Side-chain swaps in a nanobody against a putative Se/S carrier protein

The target is the putative Se/S carrier protein-like domain-containing protein of Porphyromonas crevioricanis.

Target sequence, possibly a single domain: MAGCNSFYVIFASTRAFLQALERIRKADIPHQVRTVPDYLHPECGMCLYIPAAYRSQSEEKIGQQPDTLFID

Starting nanobody, numbered sequentially like the target: QVQLQESGGGLVQPGGSLRLSCAASGDFSSINKVGWYRQAPGHQRELVAVKLGSSSTNYTESVKGRFTISRDNARKMVYLQMNSLKPEDTAVYYCNAAPLFLSSGRLDSDDYWGQGTQVTVSS

Co-folded model of the target and the binder:
């Protein structure tokens, strides 16, 4: 098991990212904004990096964004 | 492991359409990046289309509005619908698929590739 206990959320658009970020901030969920690697050719080049302990709460808050990809 | 096999290439006149298919065998459920790349003689392989997860797509500028990538998880298929084909679309097209995962807090992938299918657009 890797020493990282976090997950990424990748978004289909900048609009989806910004909406998710606002909800995560309002819920006081710990997070970092990180860049999506260029080899993935993302439409939105920013993603969220969140501690695994907040996975369920994050899914709830982002849940009206069905076009997201969670990676752990 | 995943193995990929392309089909649907061929000879077509300018303005025509083709649908490329990519059949996956093995563990397709772990695949969250799918894509199509192409390589013409004397050129480096280039991105055509990529799909991340269920709805995030991107295309190289020269094919936007003409090409559509799609995925059918039940049939383990990836498709590339190519409309309004031009001679400059002539290339070998390769199917790509990868699981994405975190390695030491960073996003990484383990890419699989098909053998390629030739598309030739000529009048």
């Amino acid at each position: 098991m890797a020493g990282c206990n976090s997950f990424y959320v990748i978004f289909a658009s900048t609009r989806a990212f910004l909406q998710a970020l606002e909800r995560i901030r309002k819920a006081d969920i710990p997070h970092q904004v990180r860049t999506v690697p260029d080899y993935l050719h993302p439409e939105c080049g920013m993603c969220l990096y969140i501690p695994a302990a907040y996975r369920s709460q994050s899914e709830e808050k982002i849940g009206q964004q069905p076009d997201t990809l969670f990676i752990d | 492991q995943v193995q990929l096999q392309e089909s649907g290439g061929g000879l077509v006149q300018p303005g025509g359409s083709l649908r490329l298919s990519c059949a996956a065998s093995g563990d397709f459920s772990s695949i969250n990046k799918v894509g199509w790349y192409r390589q013409a003689p004397g050129h480096q392989r280039e991105l055509v289309a990529v799909k991340l997860g269920s709805s995030s797509t991107n295309y190289t500028e020269s094919v936007k509005g003409r090409f559509t990538i799609s995925r059918d998880n039940a049939r383990k298929m990836v498709y590339l619908q190519m409309n309004s084909l031009k001679p400059e679309d002539t290339a070998v097209y390769y199917c790509n698929a990868a699981p994405l995962f975190l390695s030491s807090g960073r996003l990484d992938s383990d890419d699989y590739w098909g053998q390629g299918t030739q598309v030739t657009v000529s009048s």

All structures and outcomes here are computed, and none has been checked by experiment.

Round 1 makes the swap L107G in the starting design, which is the parent until a variant outranks it. The binder's Leu107, in CDR3, packs against the target's Tyr8, Pro37, Leu40 and Ile71, and its backbone hydrogen-bonds to Tyr39. The variant ranks far worse, with no reliable pose. Glycine removes the side chain that covers this hydrophobic patch and probably loosens the loop too.

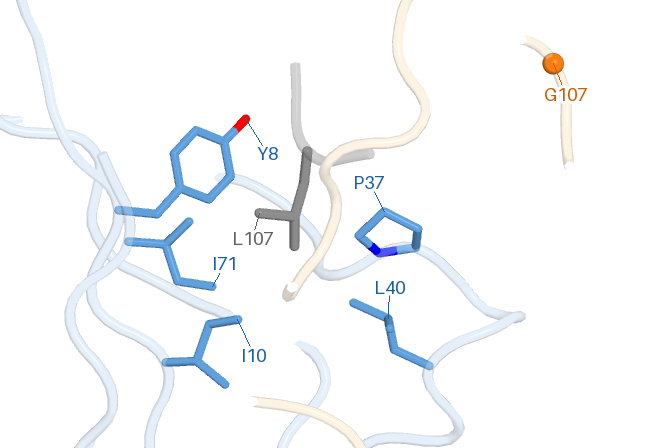
L107G overlaid on the parent's pose, with the old side chain gray, the new residue orange and the target's Tyr8, Pro37, Leu40 and Ile71 blue. The close-ups each come from a single predicted structure, whose polar contacts are dashed; the text goes by what most predictions agree on, which may be fewer bonds.

Round 2 tries L100W/S109N, both in CDR3. Leu100 rests on the target's Leu40 and Ile71, and Ser109 on its Tyr39. The result is a large predicted loss, and the binder can no longer be placed with confidence. Tryptophan may be too bulky, but the two swaps cannot be judged separately.

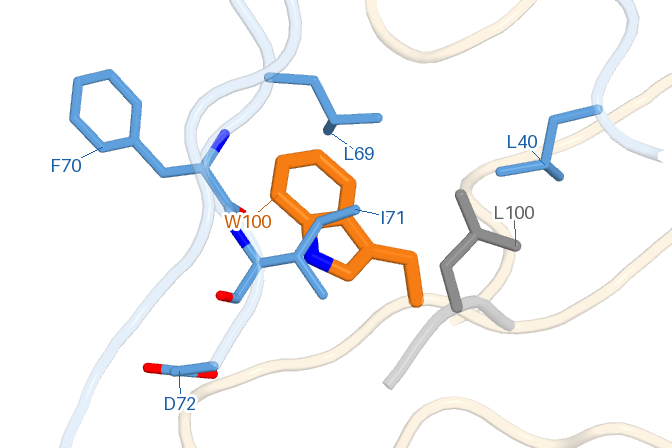
L100W overlaid on the parent's pose, near the target's Leu40, Leu69 and Ile71.

Round 3 is L107I, at the leucine lying against the target's Tyr8, Pro37, Leu40 and Ile71. This is a much poorer predicted binder, without a dependable pose. Isoleucine is just as hydrophobic but branches closer to the backbone, a shape that this parent's arrangement apparently accommodates poorly.

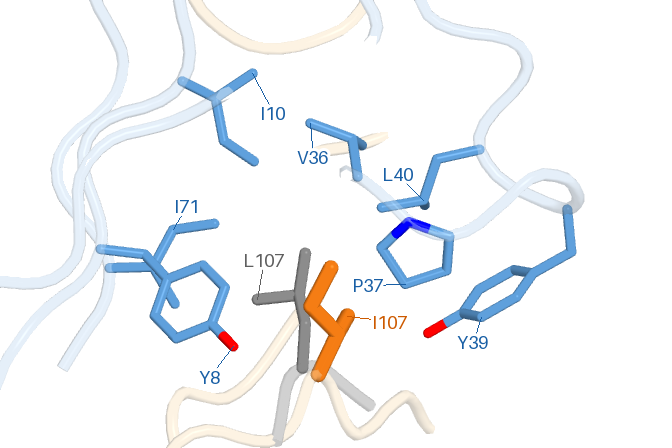
L107I overlaid on the parent's pose, beside the target's Tyr8, Pro37, Tyr39, Leu40 and Ile71.

Round 4 moves to CDR1 with K33A. The binder's Lys33 leans on the target's Leu40. The swap is predicted to impair binding severely and leaves the pose uncertain. Lysine has a long hydrocarbon stem below its charge, and alanine is probably too short to take over that packing.

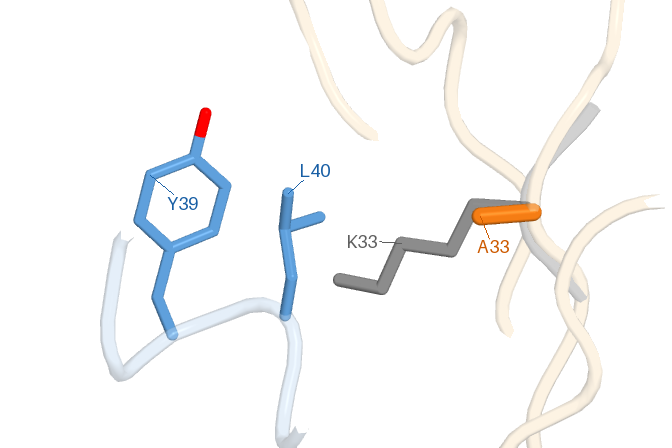
K33A overlaid on the parent's pose, with the target's Tyr39 and Leu40.

Round 5 tests S56I in CDR2, where Ser56 packs only against the target's Ala12. The modelled interaction gets much stronger, and this variant becomes the parent. Ile56 reaches the target's Ile10, Phe11, Ala12, Asp67 and Thr68, so it likely buries surface that the small, polar serine left open. Contacts shift elsewhere too. The binder's Tyr37 gains a hydrogen bond to the target's His41, its Ser55 packs on Pro66, and its Asp108 backbone bonds to Tyr39. Meanwhile the binder's Asn32 leaves the target's Leu69, and its Leu107 leaves Leu40.

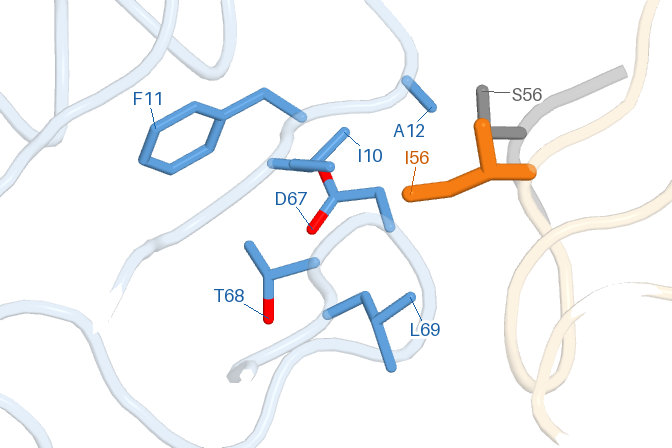
S56I among the target's Ile10, Phe11, Ala12, Asp67 and Thr68.

Round 6 introduces L102P in CDR3. In the current parent, Leu102 touches the target's Ser6, Tyr8, Ile71 and Asp72. A large predicted loss follows, with no trustworthy model of the complex. Proline has less reach than leucine and restricts the backbone, and either could disturb this part of the loop.

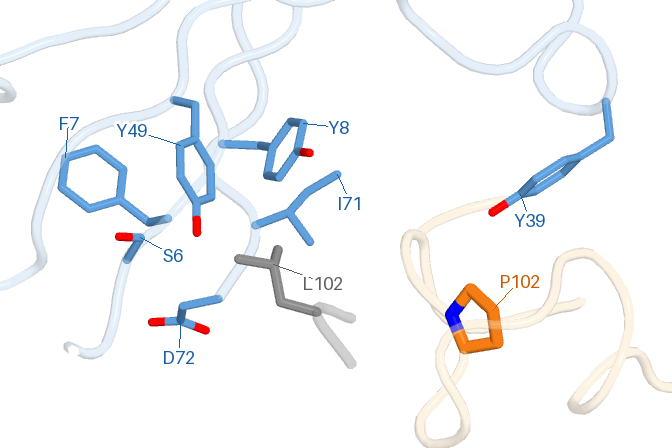
L102P overlaid on the parent's pose, near the target's Ser6, Tyr8, Ile71 and Asp72.

Round 7 is L100H, replacing the leucine that meets the target's Leu40 and Ile71. It ranks far worse, and the pose becomes unreliable. A flat, polar ring is presumably a poor partner for these aliphatic side chains.

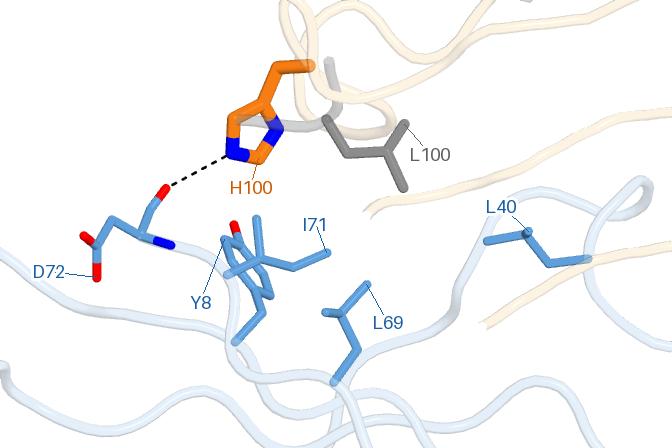
L100H near the target's Leu40, Leu69 and Ile71.

Round 8 takes the same leucine away from the target's Leu40 and Ile71 with L100G. The modelled interaction gets much weaker, again without a settled pose. Glycine cannot be too bulky, so the likely trouble here is lost packing or added flexibility.

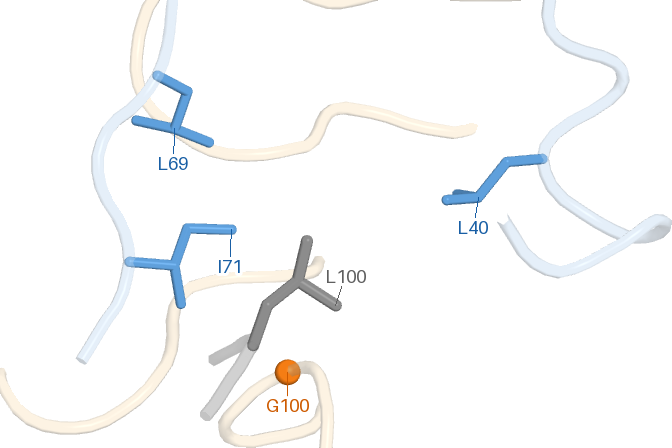
L100G with the target's Leu40, Leu69 and Ile71.

Round 9 combines I56L/L100F. Ile56 covers the target's Ile10, Phe11, Ala12, Asp67 and Thr68, while Leu100 contacts its Leu40 and Ile71. The pair makes a far poorer predicted binder that cannot be confidently positioned. Both swaps keep the hydrophobic character and alter the shape, which suggests that fit matters, though this round cannot say at which site.

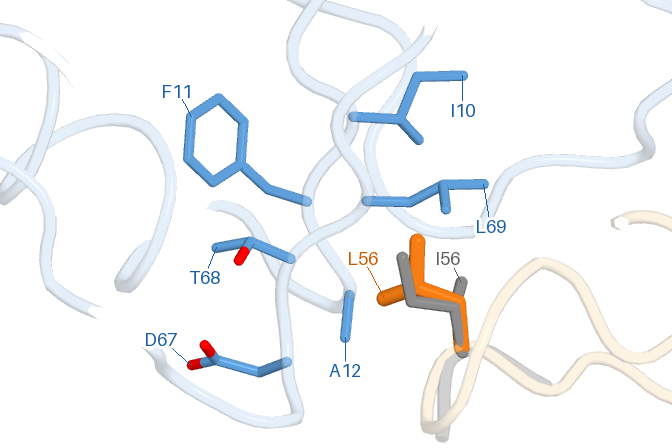
I56L overlaid on the parent's pose, by the target's Ile10, Phe11, Ala12, Asp67 and Thr68.

Round 10 repeats L107I, now with Ile56 present. In this parent, Leu107 packs on the target's Tyr8, Pro37 and Ile71 and has a backbone hydrogen bond to Tyr39. The swap is predicted to improve binding and is carried forward. Ile107 keeps exactly the same partners, so the contacts do not explain the gain. Perhaps the shift that came with S56I, which took Leu107 off the target's Leu40, suits the new branching. Set beside round 3, this shows that one swap can have opposite predicted effects in different parents.

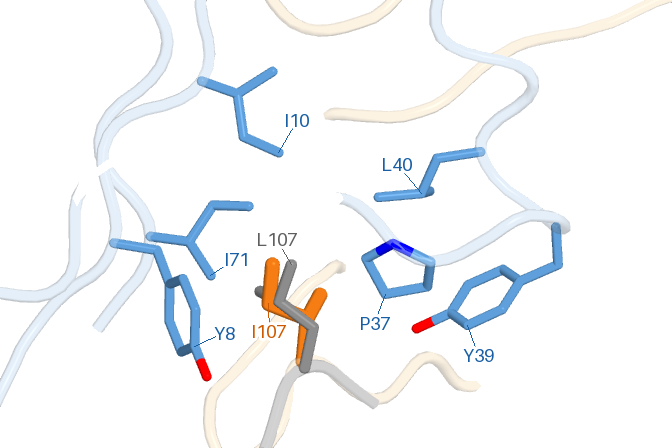
L107I against the target's Tyr8, Pro37, Tyr39 and Ile71.

Round 11 makes R106M in CDR3, where Arg106 only grazes the target's Tyr8. The ranking is essentially unchanged, and the parent stays. Met106 brushes that tyrosine just as lightly, while the binder's Leu102 loses contact with the target's Ile71. Position 106 seems peripheral enough for its charge to matter little.

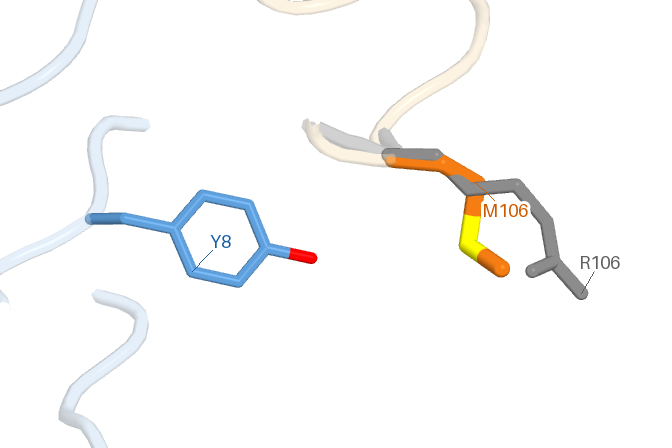
R106M next to the target's Tyr8.

Round 12 tries V50K in CDR2. Val50 makes only slight contact with the target's Leu40 and His41. The outcome is a large predicted loss. Yet Lys50 packs on both residues and hydrogen-bonds to the His41 backbone, and the binder's Ile107 picks up the target's Ile10. The added contacts do not account for the result. One possibility is that partly burying a charge costs more than they return.

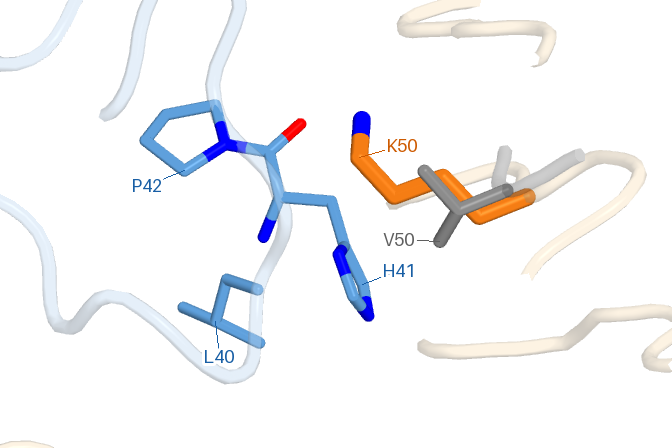
V50K beside the target's Leu40, His41 and Pro42.

Round 13 is S55D, also in CDR2. Ser55 packs on the target's Pro66 and hydrogen-bonds to the backbone of Pro66 and Asp67. The variant ranks far worse and has no convincing pose. Aspartate normally cannot donate a hydrogen bond as the serine hydroxyl can, and its negative charge may be repelled by the target's Asp67.

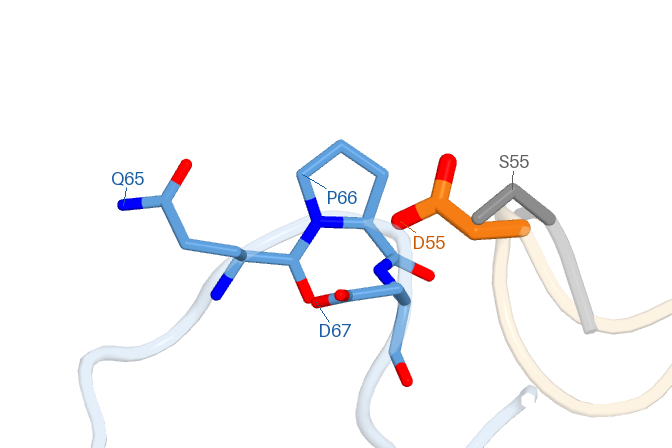
S55D overlaid on the parent's pose, near the target's Gln65, Pro66 and Asp67.

Round 14 tests I107M, at the isoleucine packed against the target's Tyr8, Pro37 and Ile71. The modelled interaction gets weaker. Met107 keeps those partners and the backbone bond to the target's Tyr39, and it also reaches Ile10. Since no contact is lost, the cause is unclear, though a flexible, unbranched chain may cost more to hold in place.

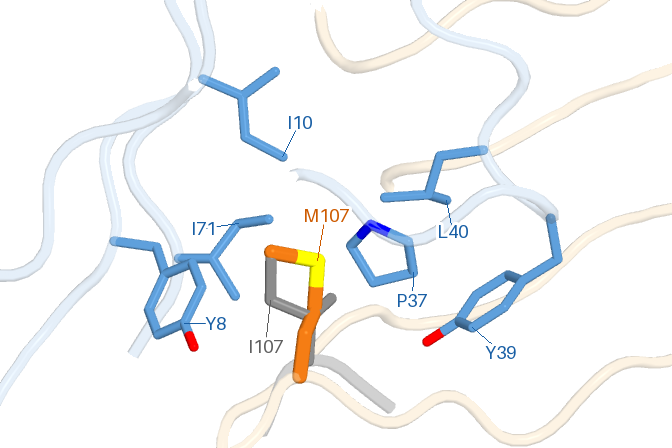
I107M among the target's Tyr8, Ile10, Pro37, Tyr39 and Ile71.

Round 15 makes I56V, shortening the side chain that spans the target's Ile10, Phe11, Ala12, Asp67 and Thr68. This is predicted to impair binding greatly. Val56 retains only Ala12 and Asp67. Valine branches as isoleucine does but is one carbon smaller, so, like the original serine, it probably lacks the reach to fill this site.

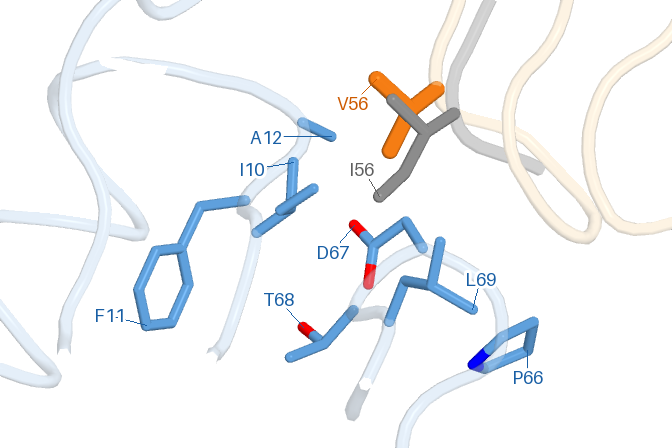
I56V with the target's Ile10, Phe11, Ala12, Asp67 and Thr68.

Round 16 pairs two CDR3 swaps, L102I/S109R. Leu102 contacts the target's Ser6, Tyr8, Ile71 and Asp72, and Ser109 now scarcely reaches its Tyr39. The variant is a better predicted binder and takes over as parent. Ile102 trades the target's Ser6 for Phe7 and keeps the other partners, while Arg109 packs against Tyr39. A snugger hydrophobic fit and a long side chain lying against the tyrosine are both plausible contributors, but neither swap is tested alone.

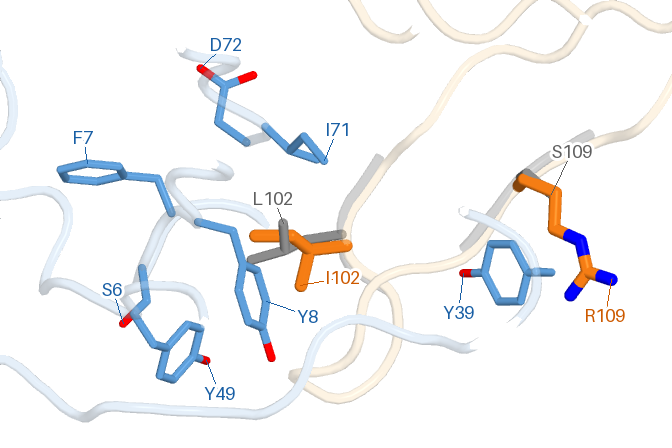
L102I/S109R with the target's Ser6, Phe7, Tyr8, Tyr39, Ile71 and Asp72.

Round 17 tries G53S in CDR2, where Gly53 lightly touches the target's Leu69. The modelled interaction gets much weaker. Ser53 hydrogen-bonds to the backbone of the target's Pro66, and the binder's Ser55 and Ile107 gain packing on Asp67 and Ile10, respectively. However, the binder's Lys33 no longer packs on the target's Leu40, nor its Tyr37 on His41. The added side chain may shift the binder, buying a local bond at the expense of more useful packing.

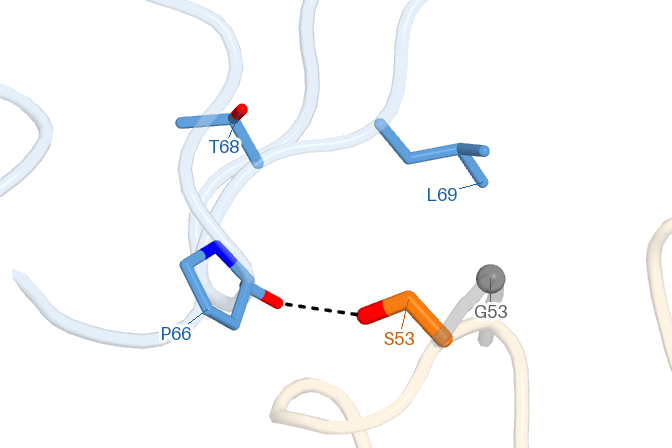
G53S near the target's Pro66, Thr68 and Leu69.

Round 18 is I107P. Ile107 sits on the target's Tyr8, Pro37 and Ile71, with its backbone bonded to Tyr39. The swap brings a large predicted loss. Pro107 gives up all of this and merely skims Tyr39. The binder's Ile102 moves off the target's Phe7 and Asp72 and gains Leu40, which the binder's Lys33 loses. Proline has no backbone NH to donate and constrains the chain, so it probably reshapes the loop.

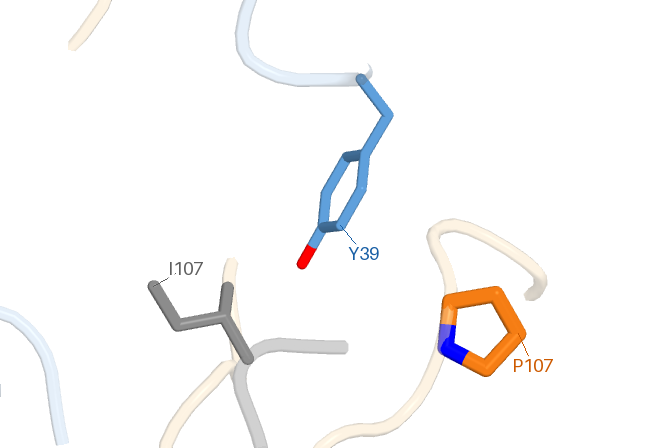
I107P near the target's Tyr39, with the parent overlaid on the variant's pose.

Round 19 tests L100F alone, at the leucine packed on the target's Leu40 and Ile71. It ranks far worse, with no credible pose. Phenylalanine is therefore enough to cause a large predicted loss in this parent, and round 9 says little about Leu56. Together with histidine and glycine, it suggests that position 100 needs a medium-sized aliphatic side chain.

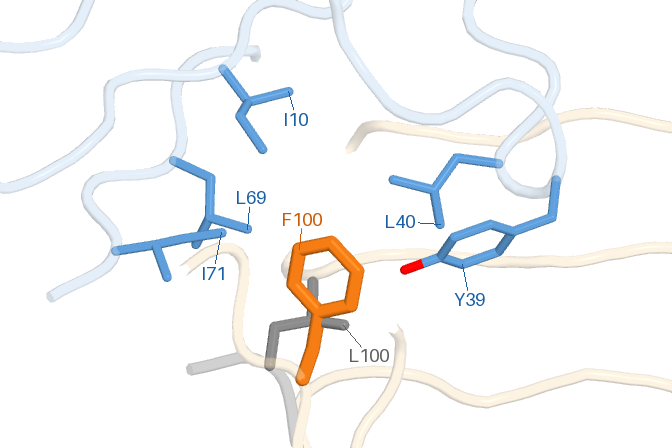
L100F near the target's Ile10, Leu40, Leu69 and Ile71.

The best design is the parent from round 16, which carries S56I/L102I/L107I/S109R. It ranks far better than the start, and its interface is predicted with confidence.

Final sequence: QVQLQESGGGLVQPGGSLRLSCAASGDFSSINKVGWYRQAPGHQRELVAVKLGSSITNYTESVKGRFTISRDNARKMVYLQMNSLKPEDTAVYYCNAAPLFISSGRIDRDDYWGQGTQVTVSS

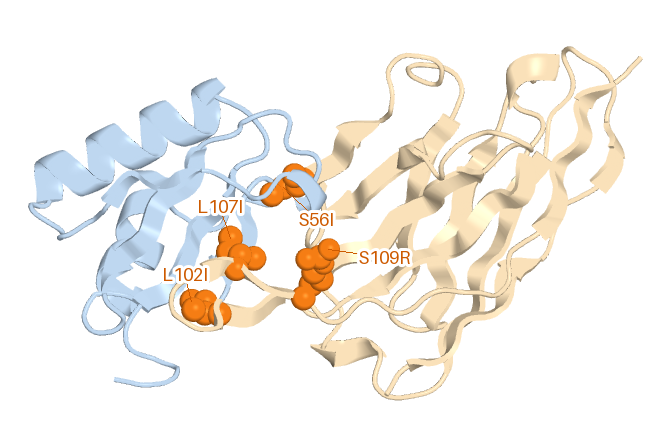
The whole final complex, with the target pale blue, the binder pale orange and the side chains changed by S56I/L102I/L107I/S109R as orange spheres.

For this target, the predictions favor closely fitted aliphatic side chains. In CDR2, they favor isoleucine at 56, long enough to cover the target's Ile10 to Ala12, Asp67 and Thr68. In CDR3, they favor leucine at 100 against the target's Leu40 and Ile71, and isoleucine at 107 against Tyr8, Pro37 and Ile71, the latter only once Ile56 is present. The binder's Ile102, by the target's Phe7 and Tyr8, and its Arg109, on Tyr39, are supported as a pair. Position 106 tolerates either arginine or methionine.

Around this core, the predictions favor keeping the binder's Lys33 on the target's Leu40, its Ser55 at the Pro66 backbone, and its Val50 and Gly53 unchanged. The modelled interface also includes hydrogen bonds from the binder's Tyr37 and Asn58 to the target's His41, from its Gly105 backbone to Tyr8 and Arg34, and from its backbone at 107 and 108 to Tyr39.

The predictions argue against rings or glycine at binder position 100, proline at 102, and glycine, proline or methionine at 107. They also disfavor shorter side chains at 33 and 56, lysine at 50, serine at 53 and aspartate at 55. Extra contacts alone are a poor guide, since several variants add them and still rank worse.